Our target is a bacterial helix-turn-helix conjugative transposon-like domain-containing protein.

Here is its sequence: MAKDYGYPAYEKIVNASNGNEQAIKEILRFYDGYISKLCLRPFYHENGKVSMRIDEELKGEVQTELMKAMLKFEPKVK

And here is the starting antibody Fv, numbered sequentially along each chain: VH: QVQLVQSGAEVKKPGASVKVSCKAFGYTNGFVIMHWVRQAPGQGLEWVGWIFLISDITNYAQKFQGRVTMTRDTSISTAYMELSRLRSDDTAVYYCARPTSSNLDKVIWGQGTMVTVSS VL: DIQMTQSPSSVSASVGDRVTIACRASESVSSDLNWYQQRPGKAPQLLIYAASSLHSGVPSRFSGSGSGTDFTLTINSLQPEDFATYYCQQDLRNPWTFGGGTKLEIK

Backbone model:
């Protein structure tokens, strides 16, 4: 029998689905680094240098979708 | 544990399209990215792109832009990758990969789907 | 894109040997470097994540080290099941990029 352990914890996701503001914030904080890395974009300077910047518009879009998914999460009995 | 099971092998002619599926089994949340990676016979691994599993947000490698479409159906925990205008050099095993439910740094892989493009 | 360079491309070794595989990134990836083992006909399997963290179930004879641009996978006391191809991969940013692989063959 395997333990089914979600991170963030299942209870926190359930709380977020019920509108618990603290749970929502904590889940967003947990995913912040992961989302930020996914949204890194190269910025090409005129001098040929490349720097990495977070695409803030994309990051906001991903965070919004995460919040929507939290609120629509349906706990499963099994 | 979460397990990723992909659709079966495909044989296609040049110019056709292929759609590979990847279904997640076991407890998981979909709050993560599904990556697609391919491997031509005898070659290394090449990233194709990703899709955010709870949305339509995608990011494709430049060489596949315009030929690849990634979608998902959250109701059946399934992600899809469709590659169009197939060429012989698209022959490869295509893998899906995503983080585990318990650790975003730990990535699990599907078993792979062989796509063969030949005349 | 971050280029990942592995060396050697192949190595021939005997059971019991110690093997070291190098991976160099074209720019710093901090510690966002993973190592995979791939047996013929199988999907890649995670060995080491975050440069040095051993994935659960992976024997302690495997170790990873390094940060920034230079990384090493070490296999102490090779076992028969260790003969496979090994890949490094950076996951600092998109696209994921992989080393060219190191094929470890029995001598």
């Amino acid at each position: 029998m395997a333990k089914d352990y979600g991170y963030p914890a299942y209870e926190k996701i359930v709380n977020a689905s019920n509108g618990n503001e603290q749970a929502i914030k904590e889940i967003l904080r947990f995913y912040d680094g992961y989302i930020s890395k996914l949204c890194l974009r190269p910025f090409y300077h005129e001098n040929g240098k490349v720097s990495m910047r977070i695409d803030e518009e994309l990051k906001g879009e991903v965070q919004t979708e995460l919040m929507k998914a939290m609120l629509k999460f349906e706990p499963k009995v099994k | 544990q979460v397990q990723l099971v992909q659709s079966g092998a495909e044989v296609k002619k040049p110019g056709a399209s292929v759609k590979v599926s990847c279904k997640a089994f076991g407890y998981t949340n979909g709050f993560v990215i599904m990556h697609w990676v391919r491997q031509a016979p005898g070659q290394g691994l090449e990233w194709v792109g990703w899709i955010f599993l709870i949305s339509d947000i995608t990011n494709y490698a430049q060489k596949f832009q315009g030929r690849v479409t990634m979608t998902r159906d959250t109701s059946i925990s399934t992600a899809y990758m469709e590659l169009s205008r197939l060429r012989s050099d698209d022959t490869a095993v295509y893998y899906c990969a995503r983080p585990t439910s318990s650790n975003l740094d730990k990535v699990i892989w599907g078993q792979g789907t062989m796509v063969t493009v030949s005349s | 894109d971050i280029q990942m360079t592995q060396s050697p491309s192949s190595v021939s070794a005997s059971v019991g040997d110690r093997v070291t595989i190098a991976c160099r990134a074209s720019e710093s990836v901090s510690s966002d470097l993973n190592w995979y083992q791939q047996r013929p006909g199988k999907a890649p399997q995670l060995l080491i994540y975050a440069a040095s963290s051993l994935h659960s179930g992976v024997p302690s004879r495997f170790s990873g080290s390094g940060s920034g641009t230079d990384f090493t996978l070490t296999i102490n006391s090779l076992q028969p099941e260790d003969f496979a191809t090994y890949y490094c991969q950076q996951d600092l940013r998109n696209p994921w990029t992989f080393g060219g692989g190191t094929k470890l063959e029995i001598k």

Every structure and every effect on binding comes from a prediction, and none from a laboratory test.

## Design 1: heavy-chain Ser55

Arginine in place of heavy-chain Ser55 leaves us with a weaker predicted binder. The serine sits in CDR-H2, against Glu65 on a target helix. You might expect arginine to pair with that glutamate, but the variant cannot be placed reliably on the target. Perhaps the long side chain lacks room where serine fits. We keep the serine.

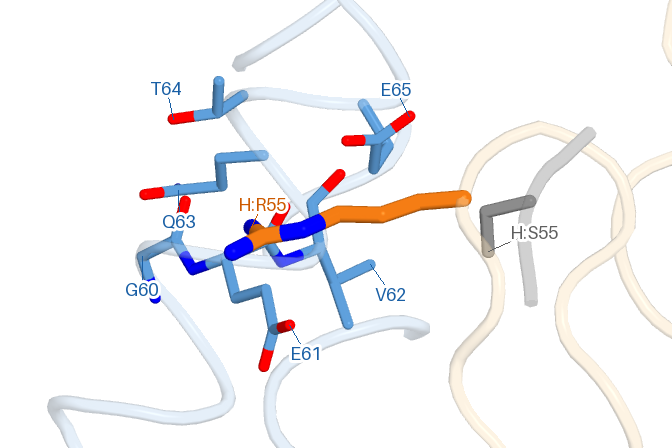
Arginine (orange, new) in place of heavy-chain Ser55 (gray, old) is overlaid on the parent's pose, with target residues including Glu61 and Glu65 in blue. The close-ups each come from a single predicted structure, whose polar contacts are dashed; the description keeps to bonds found in a majority of the models.

## Design 2: heavy-chain Pro99

With asparagine in place of heavy-chain Pro99, affinity is estimated to be lower than the parent's. This CDR-H3 proline rests against target Tyr34, and its ring also restrains the loop's backbone. Asparagine is polar and more flexible, so it may give up both advantages, though we have no dependable structure to check. Proline stays.

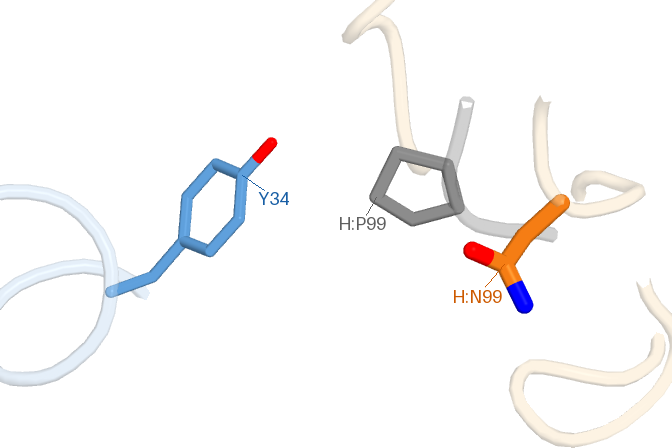
Asparagine in place of heavy-chain Pro99 is laid onto the parent's pose beside target Tyr34.

## Design 3: heavy-chain Tyr27

From what the model says, asparagine in place of heavy-chain Tyr27 likely diminishes binding. This CDR-H1 tyrosine has no consistent contact with the target, and the variant's position is uncertain, so the contacts don't explain the loss. The ring might support the shape of its own loop, and we retain it.

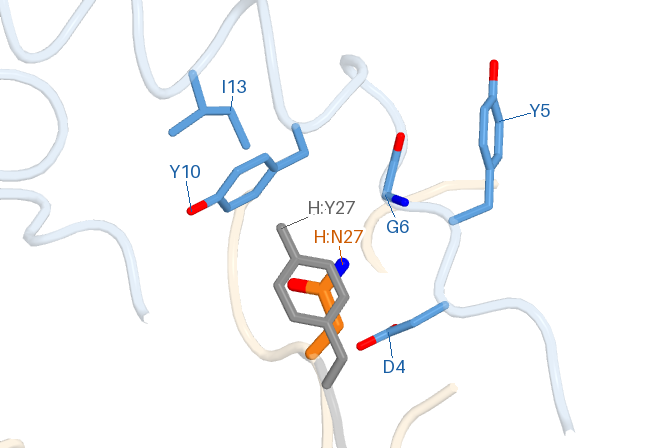
Asparagine in place of heavy-chain Tyr27 appears on the parent's pose with target Tyr5, Tyr10 and Ile13.

## Design 4: heavy-chain Leu104

The likely effect of arginine in place of heavy-chain Leu104 is that predicted binding gets weaker. Consider this CDR-H3 leucine's neighbors: target Phe30, Tyr31 and Tyr34, an aromatic patch on a helix. The variant yields no trustworthy complex, but a long, charged side chain plausibly suits that patch less well than a compact, nonpolar one. We stay with leucine.

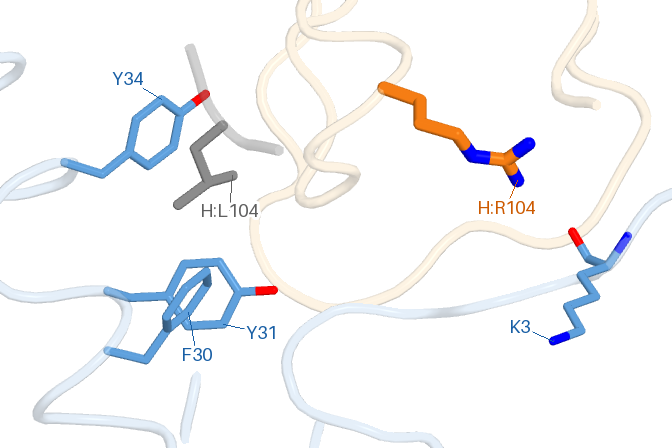
Arginine in place of heavy-chain Leu104 is overlaid on the parent's pose with target Phe30, Tyr31 and Tyr34.

## Design 5: light-chain Arg93

Tyrosine in place of light-chain Arg93 gives us a stronger predicted binder. In CDR-L3, the arginine lies against Leu40 and Met52 on the target's strands. Tyrosine keeps those partners, and next door, light-chain Leu92 now meets target Leu40 too. Since this surface is hydrophobic, an uncharged ring probably covers it more comfortably than arginine does. This design becomes the parent.

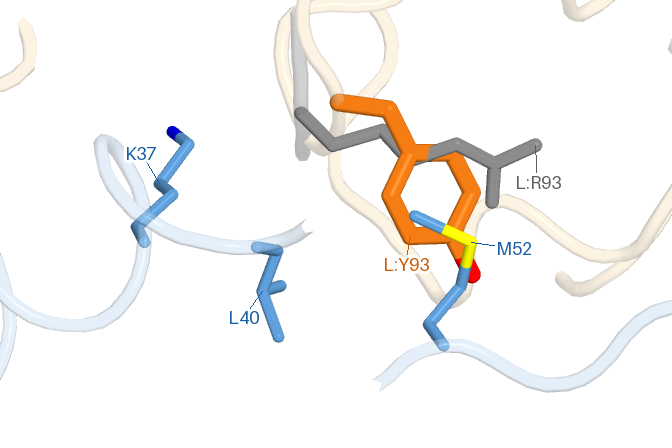
Tyrosine in place of light-chain Arg93 is shown with target Lys37, Leu40 and Met52.

## Design 6: heavy-chain Asn29

Put leucine in place of heavy-chain Asn29, and the estimated affinity is close to the parent's. The asparagine, in CDR-H1, only grazes target Tyr31, whereas leucine settles against target Ile13. That is a sensible hydrophobic pairing, but notice that a new contact need not bring a net gain. The parent is unchanged.

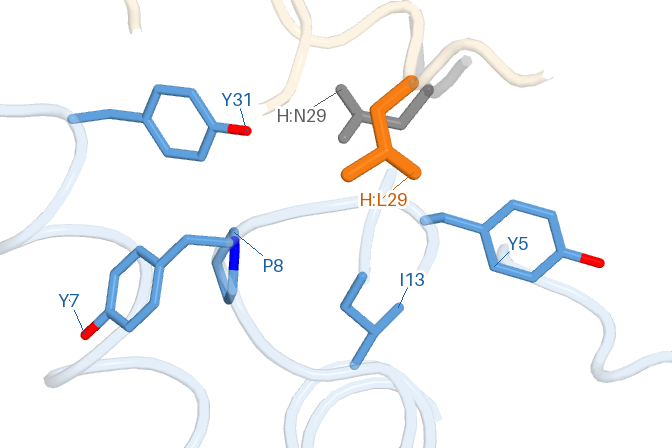
Leucine in place of heavy-chain Asn29 is shown with target Tyr7, Ile13 and Tyr31.

## Design 7: heavy-chain Pro99

The model suggests that glycine in place of heavy-chain Pro99 greatly diminishes binding. Glycine has no side chain to offer target Tyr34, and it frees the backbone that proline restrains. No reliable arrangement emerges, but taken with the asparagine result, this suggests that proline's packing, its stiffness or both matter here. We keep proline.

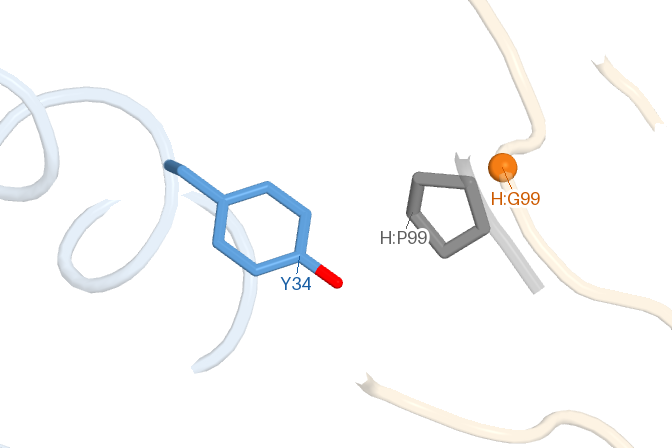
Glycine in place of heavy-chain Pro99 is superimposed on the parent's pose next to target Tyr34.

## Design 8: heavy-chain Phe52 and Ser102

Now take lysine in place of heavy-chain Phe52 and tyrosine in place of heavy-chain Ser102. The expected effect is that binding gets much weaker. In CDR-H2, the phenylalanine lies on target Val62 and Glu65, while the CDR-H3 serine just brushes target Gly6 and Tyr7. Lysine may sacrifice the ring's packing, or tyrosine may crowd the target. With simultaneous changes and no convincing complex, we can't say which, and neither goes forward.

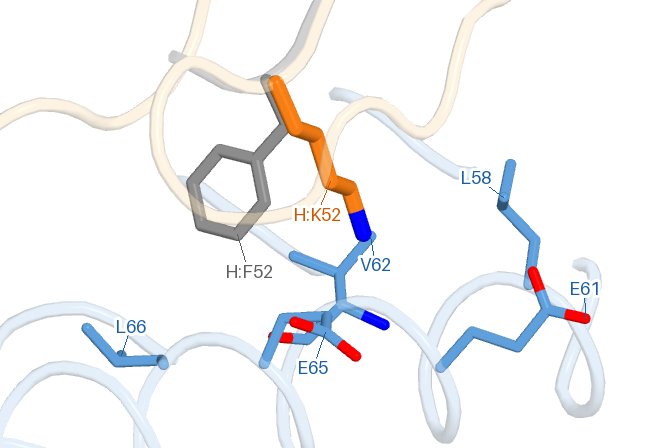
Lysine in place of heavy-chain Phe52 is laid onto the parent's pose with target Val62, Glu65 and Leu66.

## Design 9: heavy-chain Leu104

Histidine in place of heavy-chain Leu104 leaves the antibody a weaker binder in the prediction. A ring might seem a natural partner for target Phe30, Tyr31 and Tyr34. But histidine is flatter and more polar than leucine, and may fill the space poorly. Its own contacts remain uncertain, and leucine stays.

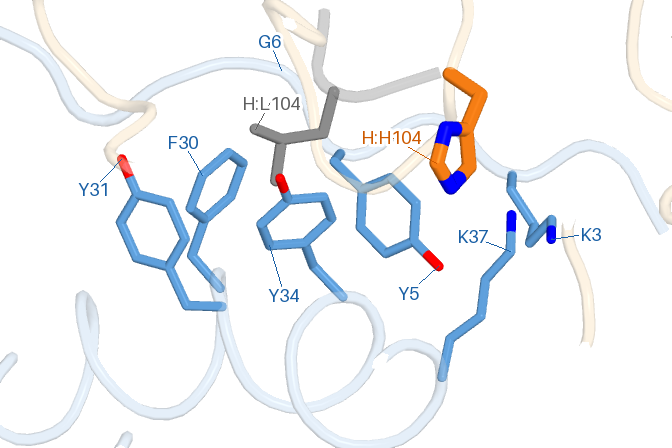
Histidine in place of heavy-chain Leu104 appears on the parent's pose among target Phe30, Tyr31 and Tyr34.

## Design 10: heavy-chain Leu104

What about valine in place of heavy-chain Leu104? Its affinity is estimated to be lower than the parent's. Valine is still hydrophobic, but it is shorter and branches closer to the backbone. We can't place this variant with confidence, so it is an inference that the aromatic patch needs leucine's reach as well as its greasiness. The parent stands.

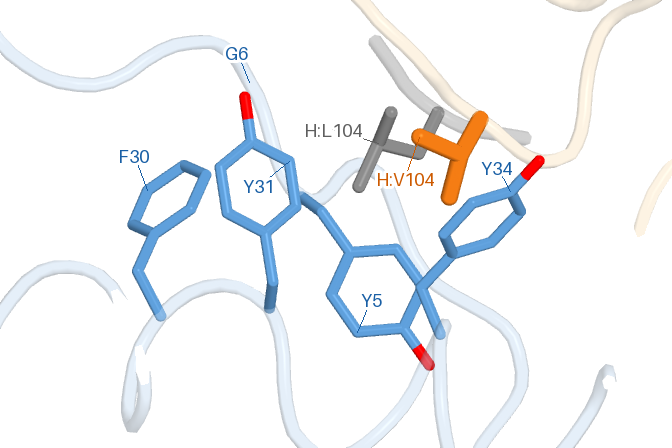
Valine in place of heavy-chain Leu104 is shown with target Phe30, Tyr31 and Tyr34.

## Design 11: heavy-chain Leu104

According to the model, serine in place of heavy-chain Leu104 likely reduces binding. Where leucine spans the aromatic patch, serine only skims target Tyr34, and the antibody shifts. Heavy-chain Phe31 picks up target Tyr34, Ile35 and Leu38. Meanwhile, target Tyr34 loses its packing with heavy-chain Val32 and its hydrogen bond to the backbone of heavy-chain Ile33, and heavy-chain Ile54 leaves target Leu66. So leucine seems to help position the other loops, and we keep it.

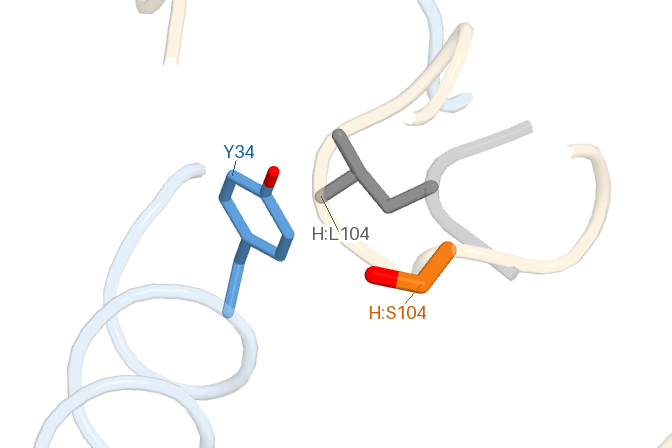
Serine in place of heavy-chain Leu104 is shown by target Tyr34, with the parent laid onto the new pose.

## Design 12: heavy-chain Ser101 and light-chain Asp91

With isoleucine in place of heavy-chain Ser101 and lysine in place of light-chain Asp91, binding is expected to get much weaker. The CDR-H3 serine hardly meets target Gly6 and Tyr7, but the CDR-L3 aspartate forms a salt bridge with target Lys37. Reversing its charge would set positive against positive. That is a plausible cause, although the bound arrangement is unresolved and isoleucine could contribute. We take neither change.

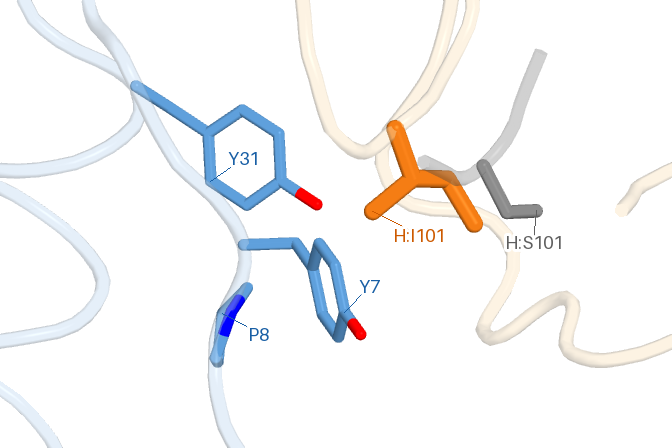
Isoleucine in place of heavy-chain Ser101 is shown with target Tyr7, Pro8 and Tyr31.

## Design 13: heavy-chain Ile54 and Leu104

Methionine in place of heavy-chain Ile54, together with valine in place of heavy-chain Leu104, makes a weaker predicted binder. The CDR-H2 isoleucine touches target Leu66 and Ala69, and methionine keeps only Ala69. Valine holds target Tyr34 and adds Tyr5, but gives up Phe30 and Tyr31.

Elsewhere, heavy-chain Asn29 reaches target Tyr7, and heavy-chain Asn59 hydrogen-bonds to target Arg41. Valine alone already lowers predicted binding, and adding methionine does not restore it, so the parent remains.

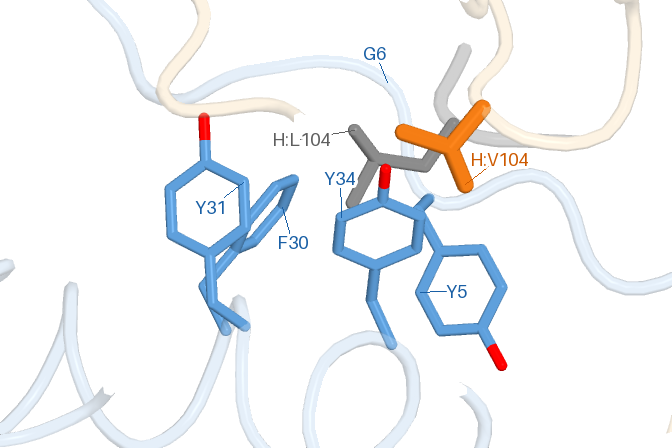
Valine in place of heavy-chain Leu104 is drawn with target Tyr5, Phe30, Tyr31 and Tyr34.

## Design 14: heavy-chain Ile33

With alanine in place of heavy-chain Ile33, affinity is estimated to be far higher than the parent's. This CDR-H1 isoleucine presses against target Tyr34 and Leu38, while its backbone hydrogen-bonds to Tyr34. Alanine preserves that bond and the Leu38 contact, shedding the packing against Tyr34.

Now watch the neighbors. Heavy-chain Trp50 gains a hydrogen bond to the backbone of target Leu38, and light-chain Asn94 gains one to the backbone of target Leu40. Heavy-chain Phe52 trades target Glu65 for Leu38. A reasonable reading is that removing bulk lets the surrounding residues seat more closely. This is our new parent.

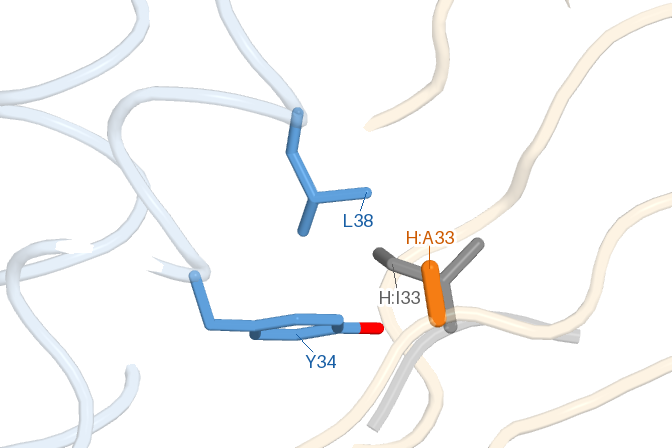
Alanine in place of heavy-chain Ile33 is shown with target Tyr34 and Leu38.

## Design 15: heavy-chain Phe52 and Thr58

From what the model says, arginine in place of heavy-chain Phe52 plus tyrosine in place of heavy-chain Thr58 likely diminishes binding sharply. Both are in CDR-H2, where the phenylalanine now covers target Leu38 and Val62 and the threonine scarcely reaches target Leu58. The variant has no well-defined placement. As with lysine earlier, charge may be unwelcome on this hydrophobic surface, but neither design isolates that change. We set this pair aside.

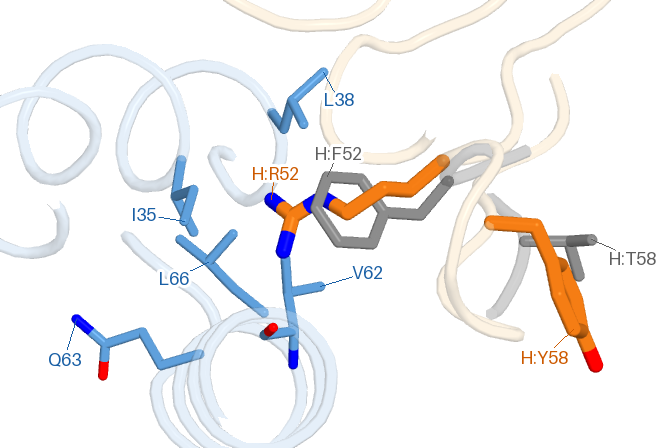
Arginine in place of heavy-chain Phe52 and tyrosine in place of heavy-chain Thr58 are overlaid on the parent's pose with target Leu38, Val62 and Leu66.

## Design 16: heavy-chain Asn29 and Ala33

The predicted effect of methionine in place of heavy-chain Asn29 and valine in place of heavy-chain Ala33 is that binding gets neither stronger nor weaker. Asparagine only brushes target Ile13 and Tyr31, while methionine nestles against target Tyr10, Ile13 and Phe73. Valine keeps alanine's contacts.

Around them, heavy-chain Phe31 gains target Ala69 and a backbone hydrogen bond to target Tyr31, but loses Ile13. Heavy-chain Phe52 swaps target Leu38 for Glu65, and heavy-chain Ile54 loses target Leu66. Gains and losses may cancel, so we learn only that valine is tolerated in this company. Neither change is carried forward.

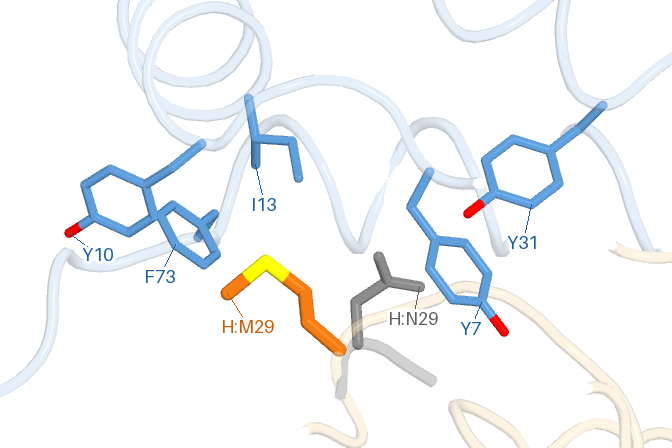
Methionine in place of heavy-chain Asn29 is shown with target Tyr10, Ile13 and Phe73.

## Design 17: light-chain Tyr93

Phenylalanine in place of light-chain Tyr93 leaves a binder predicted to be about equally good. The ring still covers target Leu40 and Met52, and adds Arg41 and Pro42. Light-chain Ile2 meets target Pro42, and light-chain Glu27 meets target Val50. In exchange, heavy-chain Phe31 loses target Ile13, and light-chain Asn94 loses its hydrogen bond to target Leu40. The hydroxyl appears dispensable, though we continue with tyrosine.

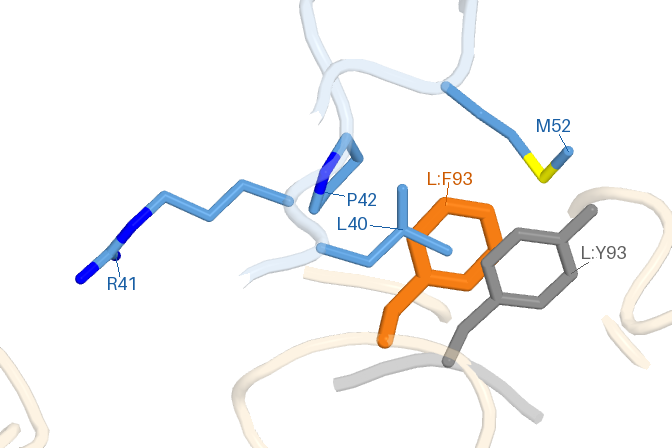
Phenylalanine in place of light-chain Tyr93 is shown with target Leu40, Arg41, Pro42 and Met52.

## Design 18: heavy-chain Ile54 and Ser101

With valine in place of heavy-chain Ile54 and glutamate in place of heavy-chain Ser101, estimated affinity is higher than the parent's. Valine keeps target Ala69 and lets go of Leu66. Glutamate lies against Tyr7, in a target loop that serine only grazes, perhaps thanks to its longer reach.

Heavy-chain Asn29 and Phe31 gain packing with target Ile13 and Ala69, respectively. Light-chain Glu27 picks up target Val50, while light-chain Leu92 loses target Lys37. We can't divide the credit between the changes, and both go forward.

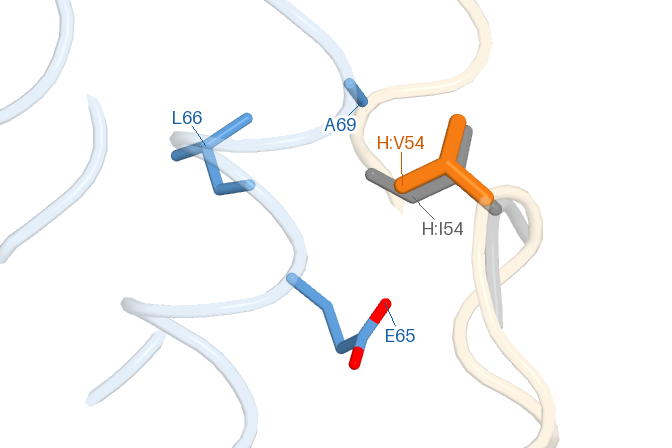
Valine in place of heavy-chain Ile54 is shown with target Glu65, Leu66 and Ala69.

## What this target wants

That last design is the best overall, with predicted binding far stronger than at the start. It carries light-chain Tyr93 and heavy-chain Ala33, Val54 and Glu101.

Here is its sequence: VH: QVQLVQSGAEVKKPGASVKVSCKAFGYTNGFVAMHWVRQAPGQGLEWVGWIFLVSDITNYAQKFQGRVTMTRDTSISTAYMELSRLRSDDTAVYYCARPTESNLDKVIWGQGTMVTVSS VL: DIQMTQSPSSVSASVGDRVTIACRASESVSSDLNWYQQRPGKAPQLLIYAASSLHSGVPSRFSGSGSGTDFTLTINSLQPEDFATYYCQQDLYNPWTFGGGTKLEIK

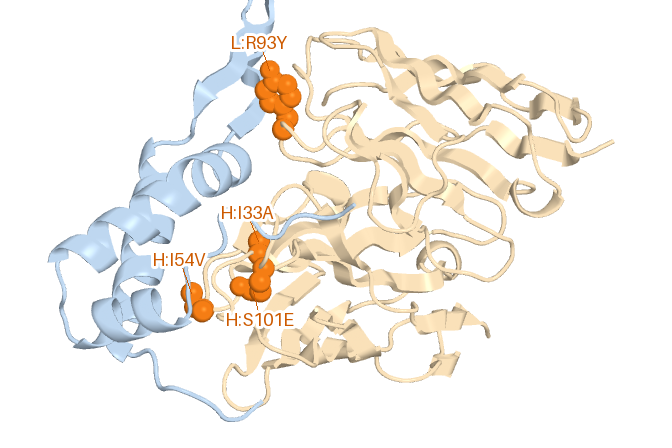
The final complex has the target in pale blue and the antibody in pale orange, with side chains that differ from the start as orange spheres.

So what do the predictions favor? At the target's aromatic patch around Tyr34, they favor heavy-chain Leu104 and Pro99, which outperform every replacement tried. Beside it, they favor a small side chain at heavy-chain position 33, where alanine keeps the backbone hydrogen bond and seems to make room around target Leu38. Over target Leu40 and Met52, they favor an aromatic ring at light-chain position 93, either tyrosine or phenylalanine.

Other preferences are less certain, because they rest on contacts or paired changes. Heavy-chain Phe31, Trp50 and Phe52 supply rings for the target's hydrophobic helix surfaces, and light-chain Asp32 and Asp91 supply negative charge for target Lys37. Heavy-chain Val54 and Glu101 are favored as a pair.

The predictions argue against shortening heavy-chain Leu104 or making it polar, loosening the loop at heavy-chain Pro99, and putting arginine at heavy-chain position 55 or asparagine at 27. Positive charge at heavy-chain position 52 or light-chain position 91 is probably best avoided too. Above all, they favor a side chain that fits its own patch of the target, even when that means a smaller one.